The target is ribosomal RNA large subunit methyltransferase H, from Archaea.

Target sequence: MISILSIGSNKMFKPQELEYLARINRFIRAEVVEIKEDKSQREEEVIRKEGMALLAKIKDKKFFALDPKGITLSTESFAQLIRGRNDLIFVIGGANGLSEDVKKRAEKIISLSAMTFTHEIARVLILEQIYRALTIQKGMKYHK

Starting antibody Fv, numbered sequentially along each chain: VH: EVQLLESGGGLVQPGGSLRLSCAASGFTSSFFLMNWVRQAPGKGLEWVSSILVPLGYTYYADSVKGRFTISRDNSKNTLYLQMNSLRAEDTAVYYCAGEDQYERDIVWGQGTTVTVSS VL: DIQMTQSPSSLSASVGDRVTITCRSSQRISNFYNWYQQKPGKAPKLLIFVNSNLQSGVPSRFRGSGSETDFTLTISGLQPEDSATYYCQQIKLFISTFGGGTKVEIK

In silico complex, binder last:
Amino acid sequence: MISILSIGSNKMFKPQELEYLARINRFIRAEVVEIKEDKSQREEEVIRKEGMALLAKIKDKKFFALDPKGITLSTESFAQLIRGRNDLIFVIGGANGLSEDVKKRAEKIISLSAMTFTHEIARVLILEQIYRALTIQKGMKYHK
Amino acid sequence: EVQLLESGGGLVQPGGSLRLSCAASGFTSSFFLMNWVRQAPGKGLEWVSSILVPLGYTYYADSVKGRFTISRDNSKNTLYLQMNSLRAEDTAVYYCAGEDQYERDIVWGQGTTVTVSS
Amino acid sequence: DIQMTQSPSSLSASVGDRVTITCRSSQRISNFYNWYQQKPGKAPKLLIFVNSNLQSGVPSRFRGSGSETDFTLTISGLQPEDSATYYCQQIKLFISTFGGGTKVEIK
């Protein structure tokens, strides 16, 4: 099973998210789990509370964290990273990013691109990369 | 504010080539998807091509596939459309449009006119 | 190849009227639509994104709704500045298809 744990909702790019989820679900069960954005006024408190909510959902499971400072992987390297896994969890923070506690717990911290993106776009990009990795593993052609 | 400006339109004979440019100005690098959309005289809008900026993936309408090539120069914040083997039905105003991730809006240029005629 | 039908192709209405423009897909699939306004000699302007989300700065008299194959743009309390051509755009990943347009004229 593949799970995307994400702070917040996706409005503008929801169509792309749902399409890639549908494609992925033809291979393996996949879902996006949305966790509400924290409404505290202080950024530090928002980051801390959102991190706690993410870790409460993850419990003792392994996961990959998405962060701008993470390791940027090629499509092939990403496919190798996830190859042979039965359970995968990817974690995306809110507008203020992930807490240090979440990043320290992560199995690996990865980046999708050198460019800065909103969490709505990060969800679409990770799903596209997962789908692409699955098609590589199955020897399928996937043209852009 | 980000603005888009198309250029490179003109009159060309059937079978000819043109390259359209779309320059971005203002605060840059906010586009997730960049598009070419055309409008023939007195007709509706037609999607032509897109580029997914973060990954460089390109997409084409069936009517232009194999003849048109979309590309982007990151260093110049410029989008291109190379149009080859032009046909009369390619006659249109060509718009550049960018999907801005921060404003949740689509920024449009003013268009550049391509006329394919003997 | 999804065929889309936008109707009506034109309409004429009075200030204050409620008008409805419809886009219909030929296939029952996951359907997501944007709506645009275009005035003569101008580039299109986004009104509604992803079926029902009102774009910032767009008057609340514009409303998008619908499900599955039939999607509508409703203008409640038509104003003189609403005289324009309206387009729906179906979104499928990173490709799209525009409807044929609806010209709205004010009497």
């Amino acid at each position: 099973m593949i799970s995307i744990l994400s702070i917040g909702s996706n409005k503008m790019f929801k169509p792309q998210e749902l399409e890639y989820l549908a494609r992925i679900n033809r291979f393996i069960r996949a879902e996006v789990v949305e966790i509400k954005e924290d409404k505290s006024q202080r950024e530090e408190e928002v980051i801390r509370k959102e991190g706690m909510a993410l870790l409460a959902k993850i419990k003792d499971k392994k996961f990959f964290a998405l962060d701008p400072k993470g390791i940027t992987l090629s499509t092939e390297s990403f496919a190798q990273l996830i190859r042979g896994r039965n359970d995968l969890i990817f974690v995306i923070g809110g507008a203020n990013g992930l807490s240090e506690d979440v990043k320290k717990r992560a199995e690996k911290i990865i980046s999708l691109s050198a460019m800065t993106f909103t969490h709505e776009i990060a969800r679409v990009l990770i799903l596209e990369q997962i789908y692409r990795a699955l098609t590589i593993q199955k020897g399928m052609k996937y043209h852009k | 504010e980000v603005q888009l400006l198309e250029s490179g339109g003109g009159l060309v004979q059937p079978g000819g080539s043109l390259r359209l440019s779309c320059a971005a100005s203002g605060f840059t690098s906010s586009f997730f998807l960049m598009n070419w959309v055309r409008q023939a005289p007195g007709k509706g809008l037609e999607w032509v091509s897109s580029i997914l900026v973060p990954l460089g993936y390109t997409y084409y309408a069936d009517s232009v596939k194999g003849r048109f090539t979309i590309s982007r120069d990151n260093s110049k914040n410029t989008l291109y459309l190379q149009m080859n083997s032009l046909r009369a039905e390619d006659t249109a105003v060509y718009y550049c449009a960018g999907e801005d991730q921060y404003e949740r809006d689509i920024v449009w240029g003013q268009g550049t006119t391509v006329t394919v005629s003997s | 190849d999804i065929q889309m039908t936008q109707s009506p192709s034109s309409l004429s209405a009075s200030v204050g009227d409620r008008v409805t423009i419809t886009c219909r897909s030929s296939q029952r699939i996951s359907n997501f639509y944007n709506w645009y306004q275009q005035k003569p000699g101008k580039a299109p302007k986004l009104l509604i994104f992803v079926n029902s989300n009102l774009q910032s700065g767009v008057p609340s008299r514009f409303r998008g709704s619908g499900s599955e194959t039939d999607f509508t743009l409703t203008i409640s309390g038509l104003q003189p500045e609403d005289s324009a051509t309206y387009y729906c755009q179906q979104i499928k990943l990173f490709i799209s298809t525009f409807g044929g347009g609806t010209k709205v004229e004010i009497k």

All structures and binding changes here are computed predictions, with no measurement to confirm them.

The first design combines heavy Y102E, light F32Y and light L93I. On the target, heavy Tyr102 touches Thr118, light Phe32 covers Pro15 and Leu18, and light Leu93 meets Gln16, Glu19 and Tyr20. Our model estimates that the trio diminishes binding. No reliable pose emerges to show why, and the start remains the parent sequence, the one each new design is built on.

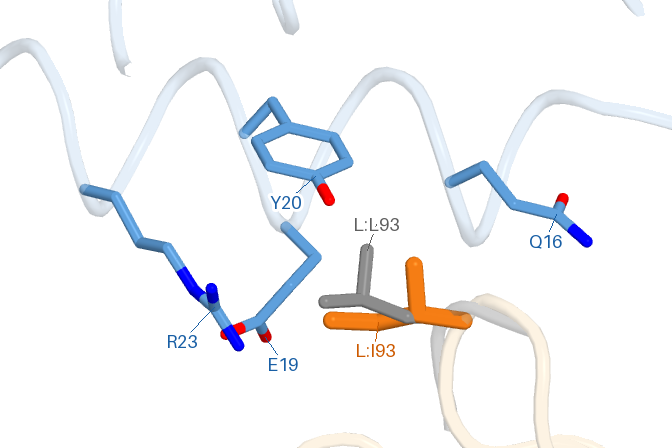
Light L93I is shown with the old side chain gray, the new one orange, and target Gln16, Glu19, Tyr20 and Arg23 blue. Dashes in these pictures mark polar contacts in a single prediction; a bond that most other predictions lack is treated as absent in the text.

Heavy Y59H changes a residue with no lasting target contact, while light F49M replaces a ring lying against target Lys11 and Met12. With both included, the binder is expected to fall far short of the parent sequence. Its placement is uncertain, so neither replacement can be singled out.

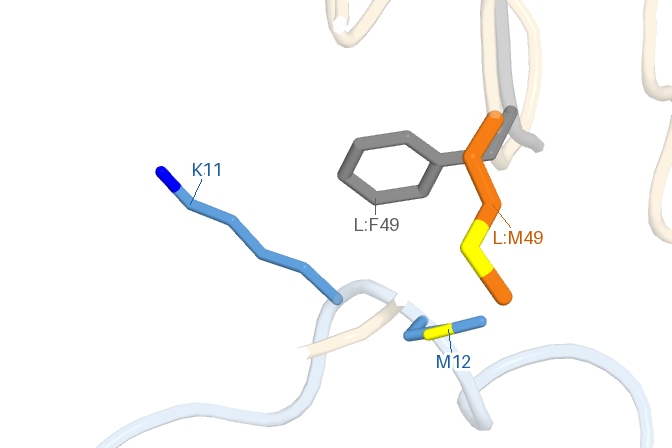
Light F49M is overlaid on the parent pose beside target Lys11 and Met12.

Next, heavy T58W alters a position without steady contacts, and heavy Y102T removes the ring touching target Thr118. Against the parent sequence, the pair is at a large predicted disadvantage. The model finds no convincing arrangement, leaving the cause open.

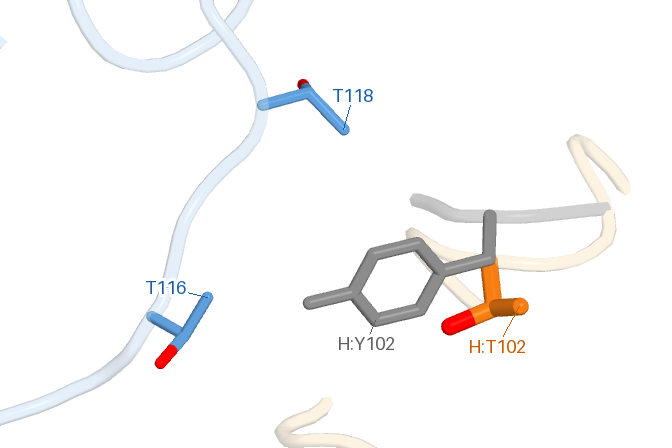
Heavy Y102T is overlaid on the parent pose near target Thr116 and Thr118.

Heavy L55F and light L93G replace two leucines, the first touching target Leu125 and the second target Gln16, Glu19 and Tyr20. The predicted call is enhanced binding, and this design becomes the parent sequence. Heavy Phe55 reaches target Leu112, Leu125 and Gln129, light Gly93 only grazes its neighbors, and heavy Tyr102 gains a hydrogen bond to the backbone of target Thr116. The ring may cover the hydrophobic patch more fully, though either replacement could be responsible.

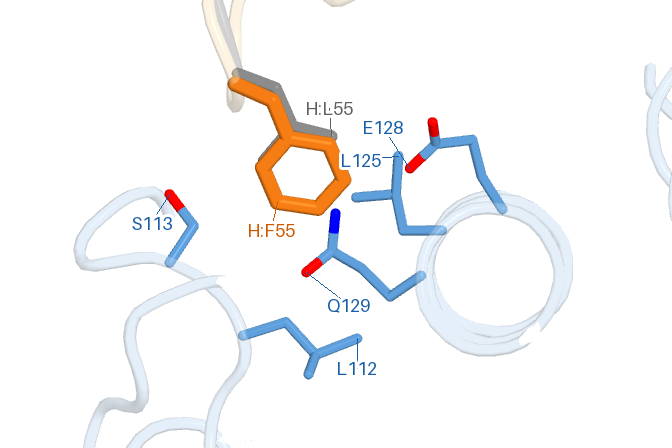
Heavy L55F appears with target Leu112, Leu125 and Gln129.

Heavy R104K replaces an arginine that rests against target Met12 and forms a salt bridge with target Glu120. With it applied, predicted binding is greatly reduced, and no dependable pose remains. Lysine keeps the charge, so arginine's reach and broad hydrogen-bonding tip probably matter.

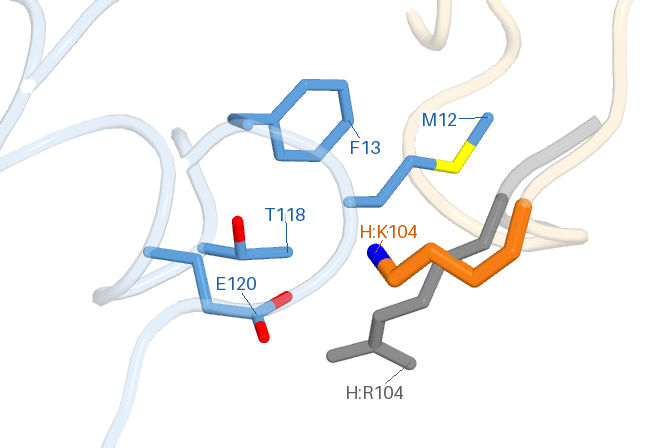
Heavy R104K is overlaid on the parent pose near target Met12, Thr118 and Glu120.

Another design pairs heavy R104K with heavy P54V, at a proline contacting target Phe117 and Leu125. Our model estimates a steep loss of binding and cannot place the antibody securely. Since the lysine does that alone, the pair says little about valine.

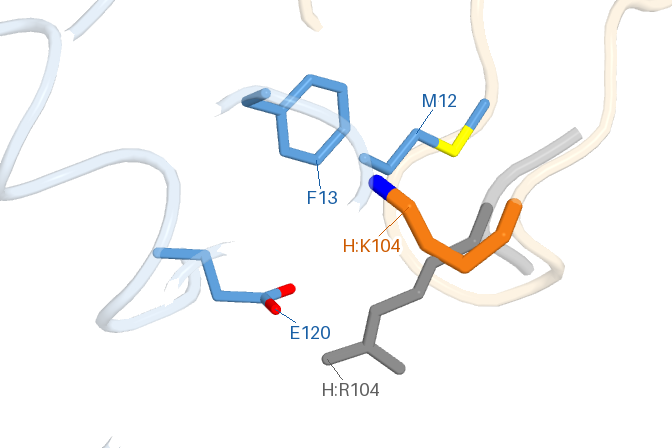
Heavy R104K is overlaid on the parent pose with target Met12, Phe13 and Glu120.

Heavy P54V alone isolates the change beside target Phe117 and Leu125. As long as it is included, the binder is expected to trail the parent sequence badly. The pose is again unresolved. Proline restricts the backbone and may hold this loop in a shape that fits the target.

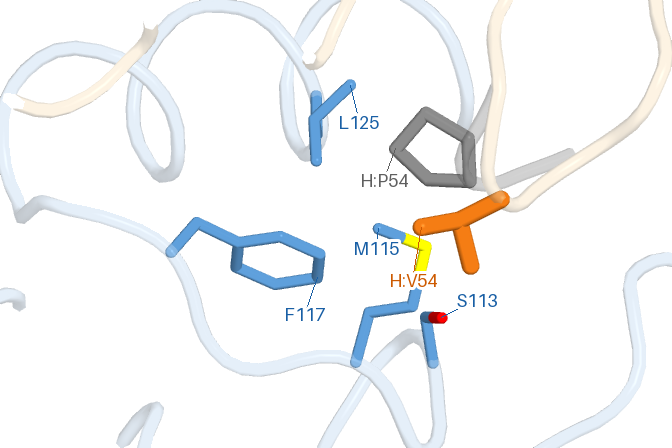
Heavy P54V is overlaid on the parent pose among target Ser113, Met115, Phe117 and Leu125.

Heavy D105T, light S30L and light K92R come together. Heavy Asp105 skims target Met12, light Ser30 has no stable contact, and light Lys92 touches target Glu19. The computed advantage goes to the variant, which becomes the parent sequence. Light Leu30 now meets target Leu18, heavy Thr105 stays peripheral, light Arg92 loses steady contact, and heavy Gln101 picks up target Phe13. The new leucine pairing is a plausible contributor, but it is not tested alone.

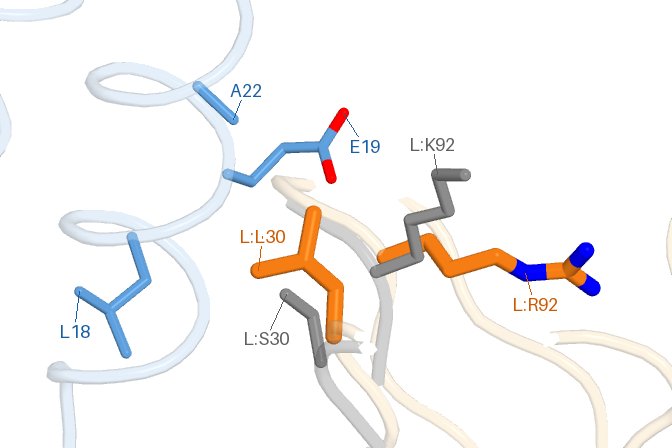
Light S30L and K92R appear with target Leu18, Glu19 and Ala22.

Heavy E99V replaces a glutamate that brushes target Phe13 and Gln16. With valine there, modelled binding is enhanced, and the replacement joins the parent sequence. Heavy Val99 settles against target Phe13, although heavy Gln101 loses that contact and heavy Tyr57 loses hydrogen bonds to target Gln129 and Arg132. A small hydrophobic group likely suits the aromatic neighbor better than a charge does.

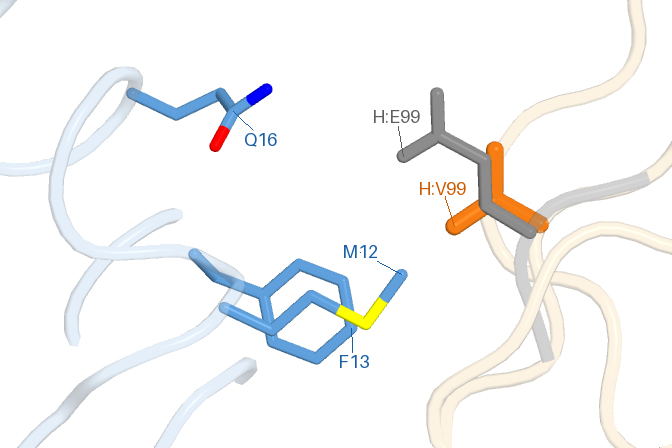
Heavy E99V appears with target Met12, Phe13 and Gln16.

Heavy Q101Y changes a glutamine that hydrogen bonds to the target backbone at Thr116 and Thr118 and lies along target Phe117 and Ile121. Here the prediction is reduced binding. Tyrosine touches target Phe13, Thr118 and Ile121 but makes neither bond, suggesting that bulk cannot substitute for those polar contacts.

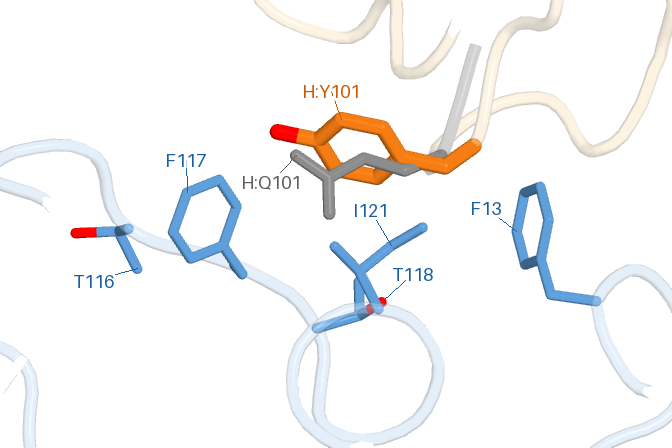
Heavy Q101Y appears with target Phe13, Thr116, Thr118 and Ile121.

Heavy Y57W and Y102Q replace two tyrosines. The first hydrogen bonds to target Thr75 and leans on target Arg132, while the second touches target Thr118. With both applied, computed binding is reduced. Heavy Trp57 meets target Arg132 and His143 without the hydrogen bond, and heavy Gln102 hardly reaches target Thr118. Either loss could matter.

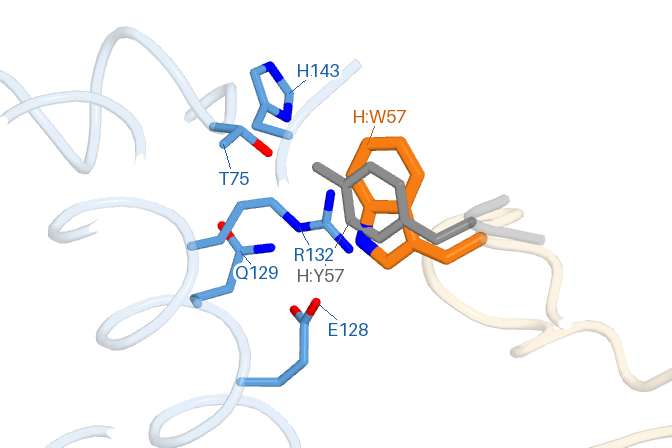
Heavy Y57W appears with target Thr75, Arg132 and His143.

Heavy Y57D, heavy R104M and light I91F change the tyrosine at target Thr75 and Arg132, the arginine at target Met12 and Glu120, and an isoleucine at target Pro15. Our model estimates sharply diminished binding. Heavy Asp57 forms a salt bridge with target Arg132 but sits near the like charge of target Glu128. Heavy Met104 and light Phe91 keep their nonpolar contacts, but the bridge to target Glu120 is gone. Repulsion and the missing bridge may both contribute.

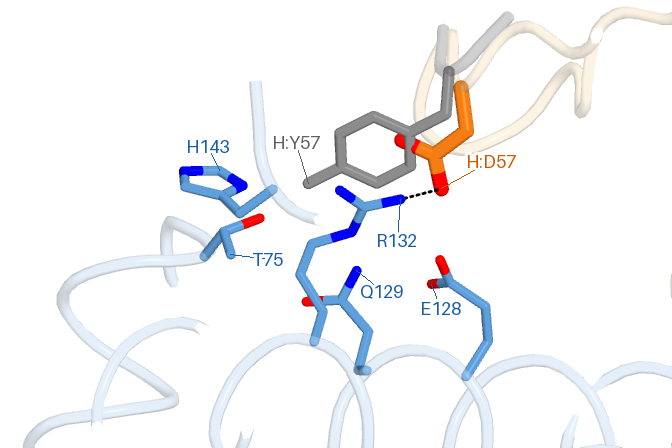
Heavy Y57D appears with target Thr75, Glu128 and Arg132.

Light R92Y replaces an arginine in only faint contact with target Glu19. A binder carrying it is expected to underperform the parent sequence. Tyrosine makes fuller contact with that glutamate, while heavy Tyr57 regains hydrogen bonds and heavy Pro54 loses target Met115. These mixed changes offer no clear explanation.

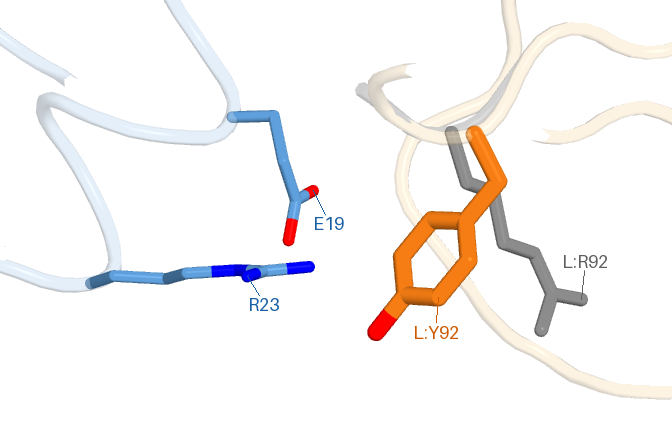
Light R92Y appears with target Glu19 and Arg23.

Heavy Y57A removes the ring at target Thr75 and Arg132, and light G93A adds a methyl where the binder's backbone hydrogen bonds to target Gln16. The predicted comparison strongly favors the parent sequence. Both alanines make only glancing contacts, and heavy Pro54 loses target Ser113 and Met115. New contacts from the same heavy loop to target Tyr20 suggest that it has shifted.

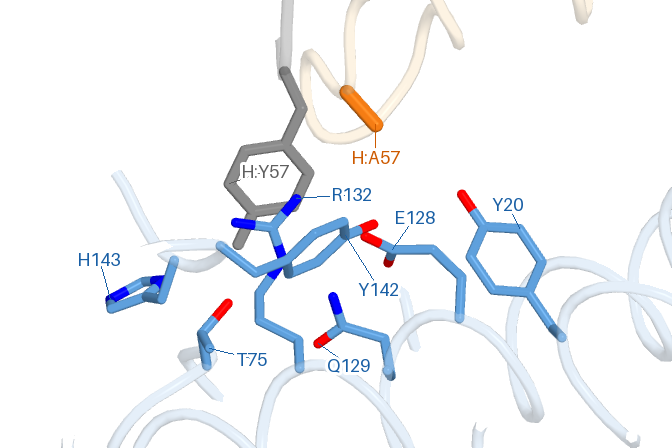
Heavy Y57A appears with target Tyr20, Thr75, Arg132 and Tyr142.

Heavy F55V shrinks the residue spanning target Leu112, Leu125 and Gln129, and light I91T replaces the isoleucine against target Pro15. The predicted call is much weaker binding. Both new side chains only skim the target, so lost hydrophobic contact is a likely cause, with each one's share unknown.

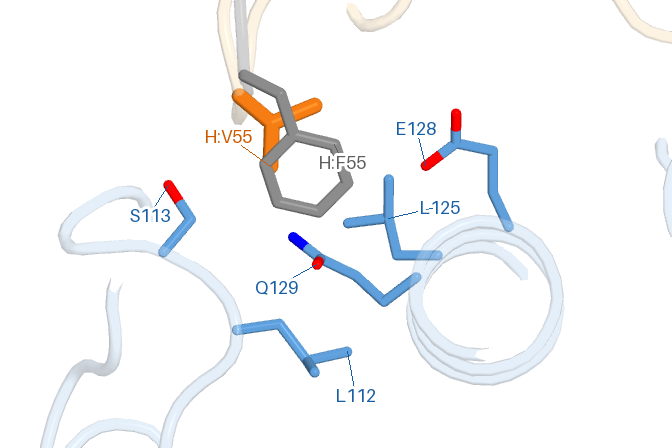
Heavy F55V appears with target Leu112, Leu125 and Gln129.

Heavy Y57D now comes alone, replacing the tyrosine at target Thr75 and Arg132. With it applied, binding is predicted to drop. Aspartate again pairs with target Arg132, but that apparently does not repay the lost ring, the lost hydrogen bond and the closeness of target Glu128.

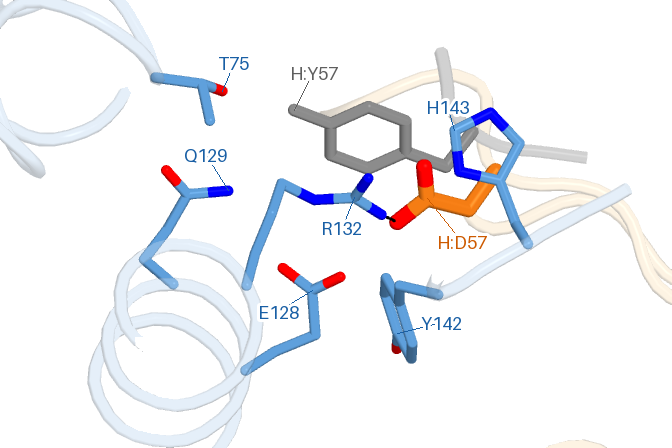
Heavy Y57D appears among target Thr75, Glu128, Arg132 and Tyr142.

Heavy Q101W replaces the glutamine bonded to target Thr116 and Thr118, and light G93E replaces the glycine bonded to target Gln16. Our model estimates greatly diminished binding. Heavy Trp101 touches target Phe13, Thr118 and Ile121 but, like tyrosine, lacks the backbone bonds. Light Glu93 keeps its hydrogen bond and gains a salt bridge to target Arg23, yet lies near negatively charged target Glu19. Both sites may carry a cost.

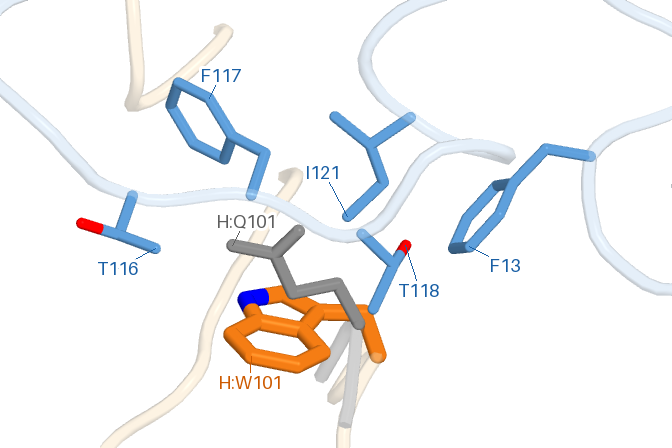
Heavy Q101W appears with target Phe13, Thr116, Thr118 and Ile121.

The best design overall carries heavy L55F, E99V and D105T with light S30L, K92R and G93A's alternative, L93G. It has a confidently modelled interface and is predicted to bind far better than the start.

Final sequence: VH: EVQLLESGGGLVQPGGSLRLSCAASGFTSSFFLMNWVRQAPGKGLEWVSSILVPFGYTYYADSVKGRFTISRDNSKNTLYLQMNSLRAEDTAVYYCAGVDQYERTIVWGQGTTVTVSS VL: DIQMTQSPSSLSASVGDRVTITCRSSQRILNFYNWYQQKPGKAPKLLIFVNSNLQSGVPSRFRGSGSETDFTLTISGLQPEDSATYYCQQIRGFISTFGGGTKVEIK

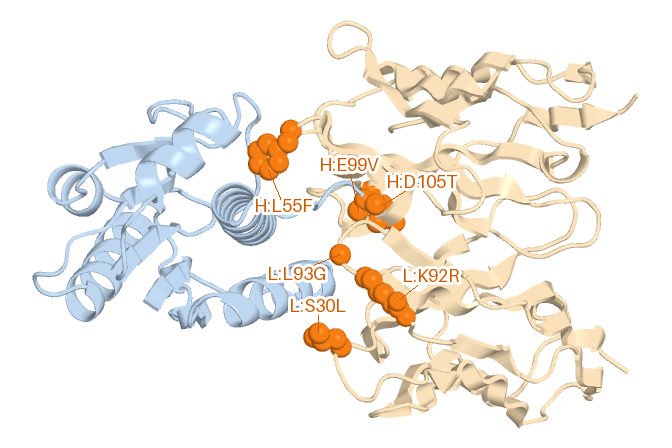
The final complex shows the target in pale blue and the binder in pale orange, with side chains that differ from the start as orange spheres.

For this target, the predictions favor hydrophobic coverage around a few precise polar contacts. The clearest evidence is in the heavy chain: proline at 54 near target Met115 and Leu125, tyrosine at 57 between target Thr75 and Arg132, a small hydrophobic residue at 99 against target Phe13, glutamine at 101 to bond with the target backbone, and arginine at 104 for target Glu120. Combined replacements give more tentative support to an aromatic ring at heavy 55 over target Leu112 and Leu125, tyrosine at heavy 102, leucine at light 30 beside target Leu18, and glycine at light 93.

The same predictions argue against trading heavy Gln101's hydrogen bonds for aromatic bulk, treating lysine as a stand-in for heavy Arg104, or putting tyrosine at light 92. They also discourage acidic side chains near target Glu128, and possibly target Glu19, even when a new salt bridge comes with them.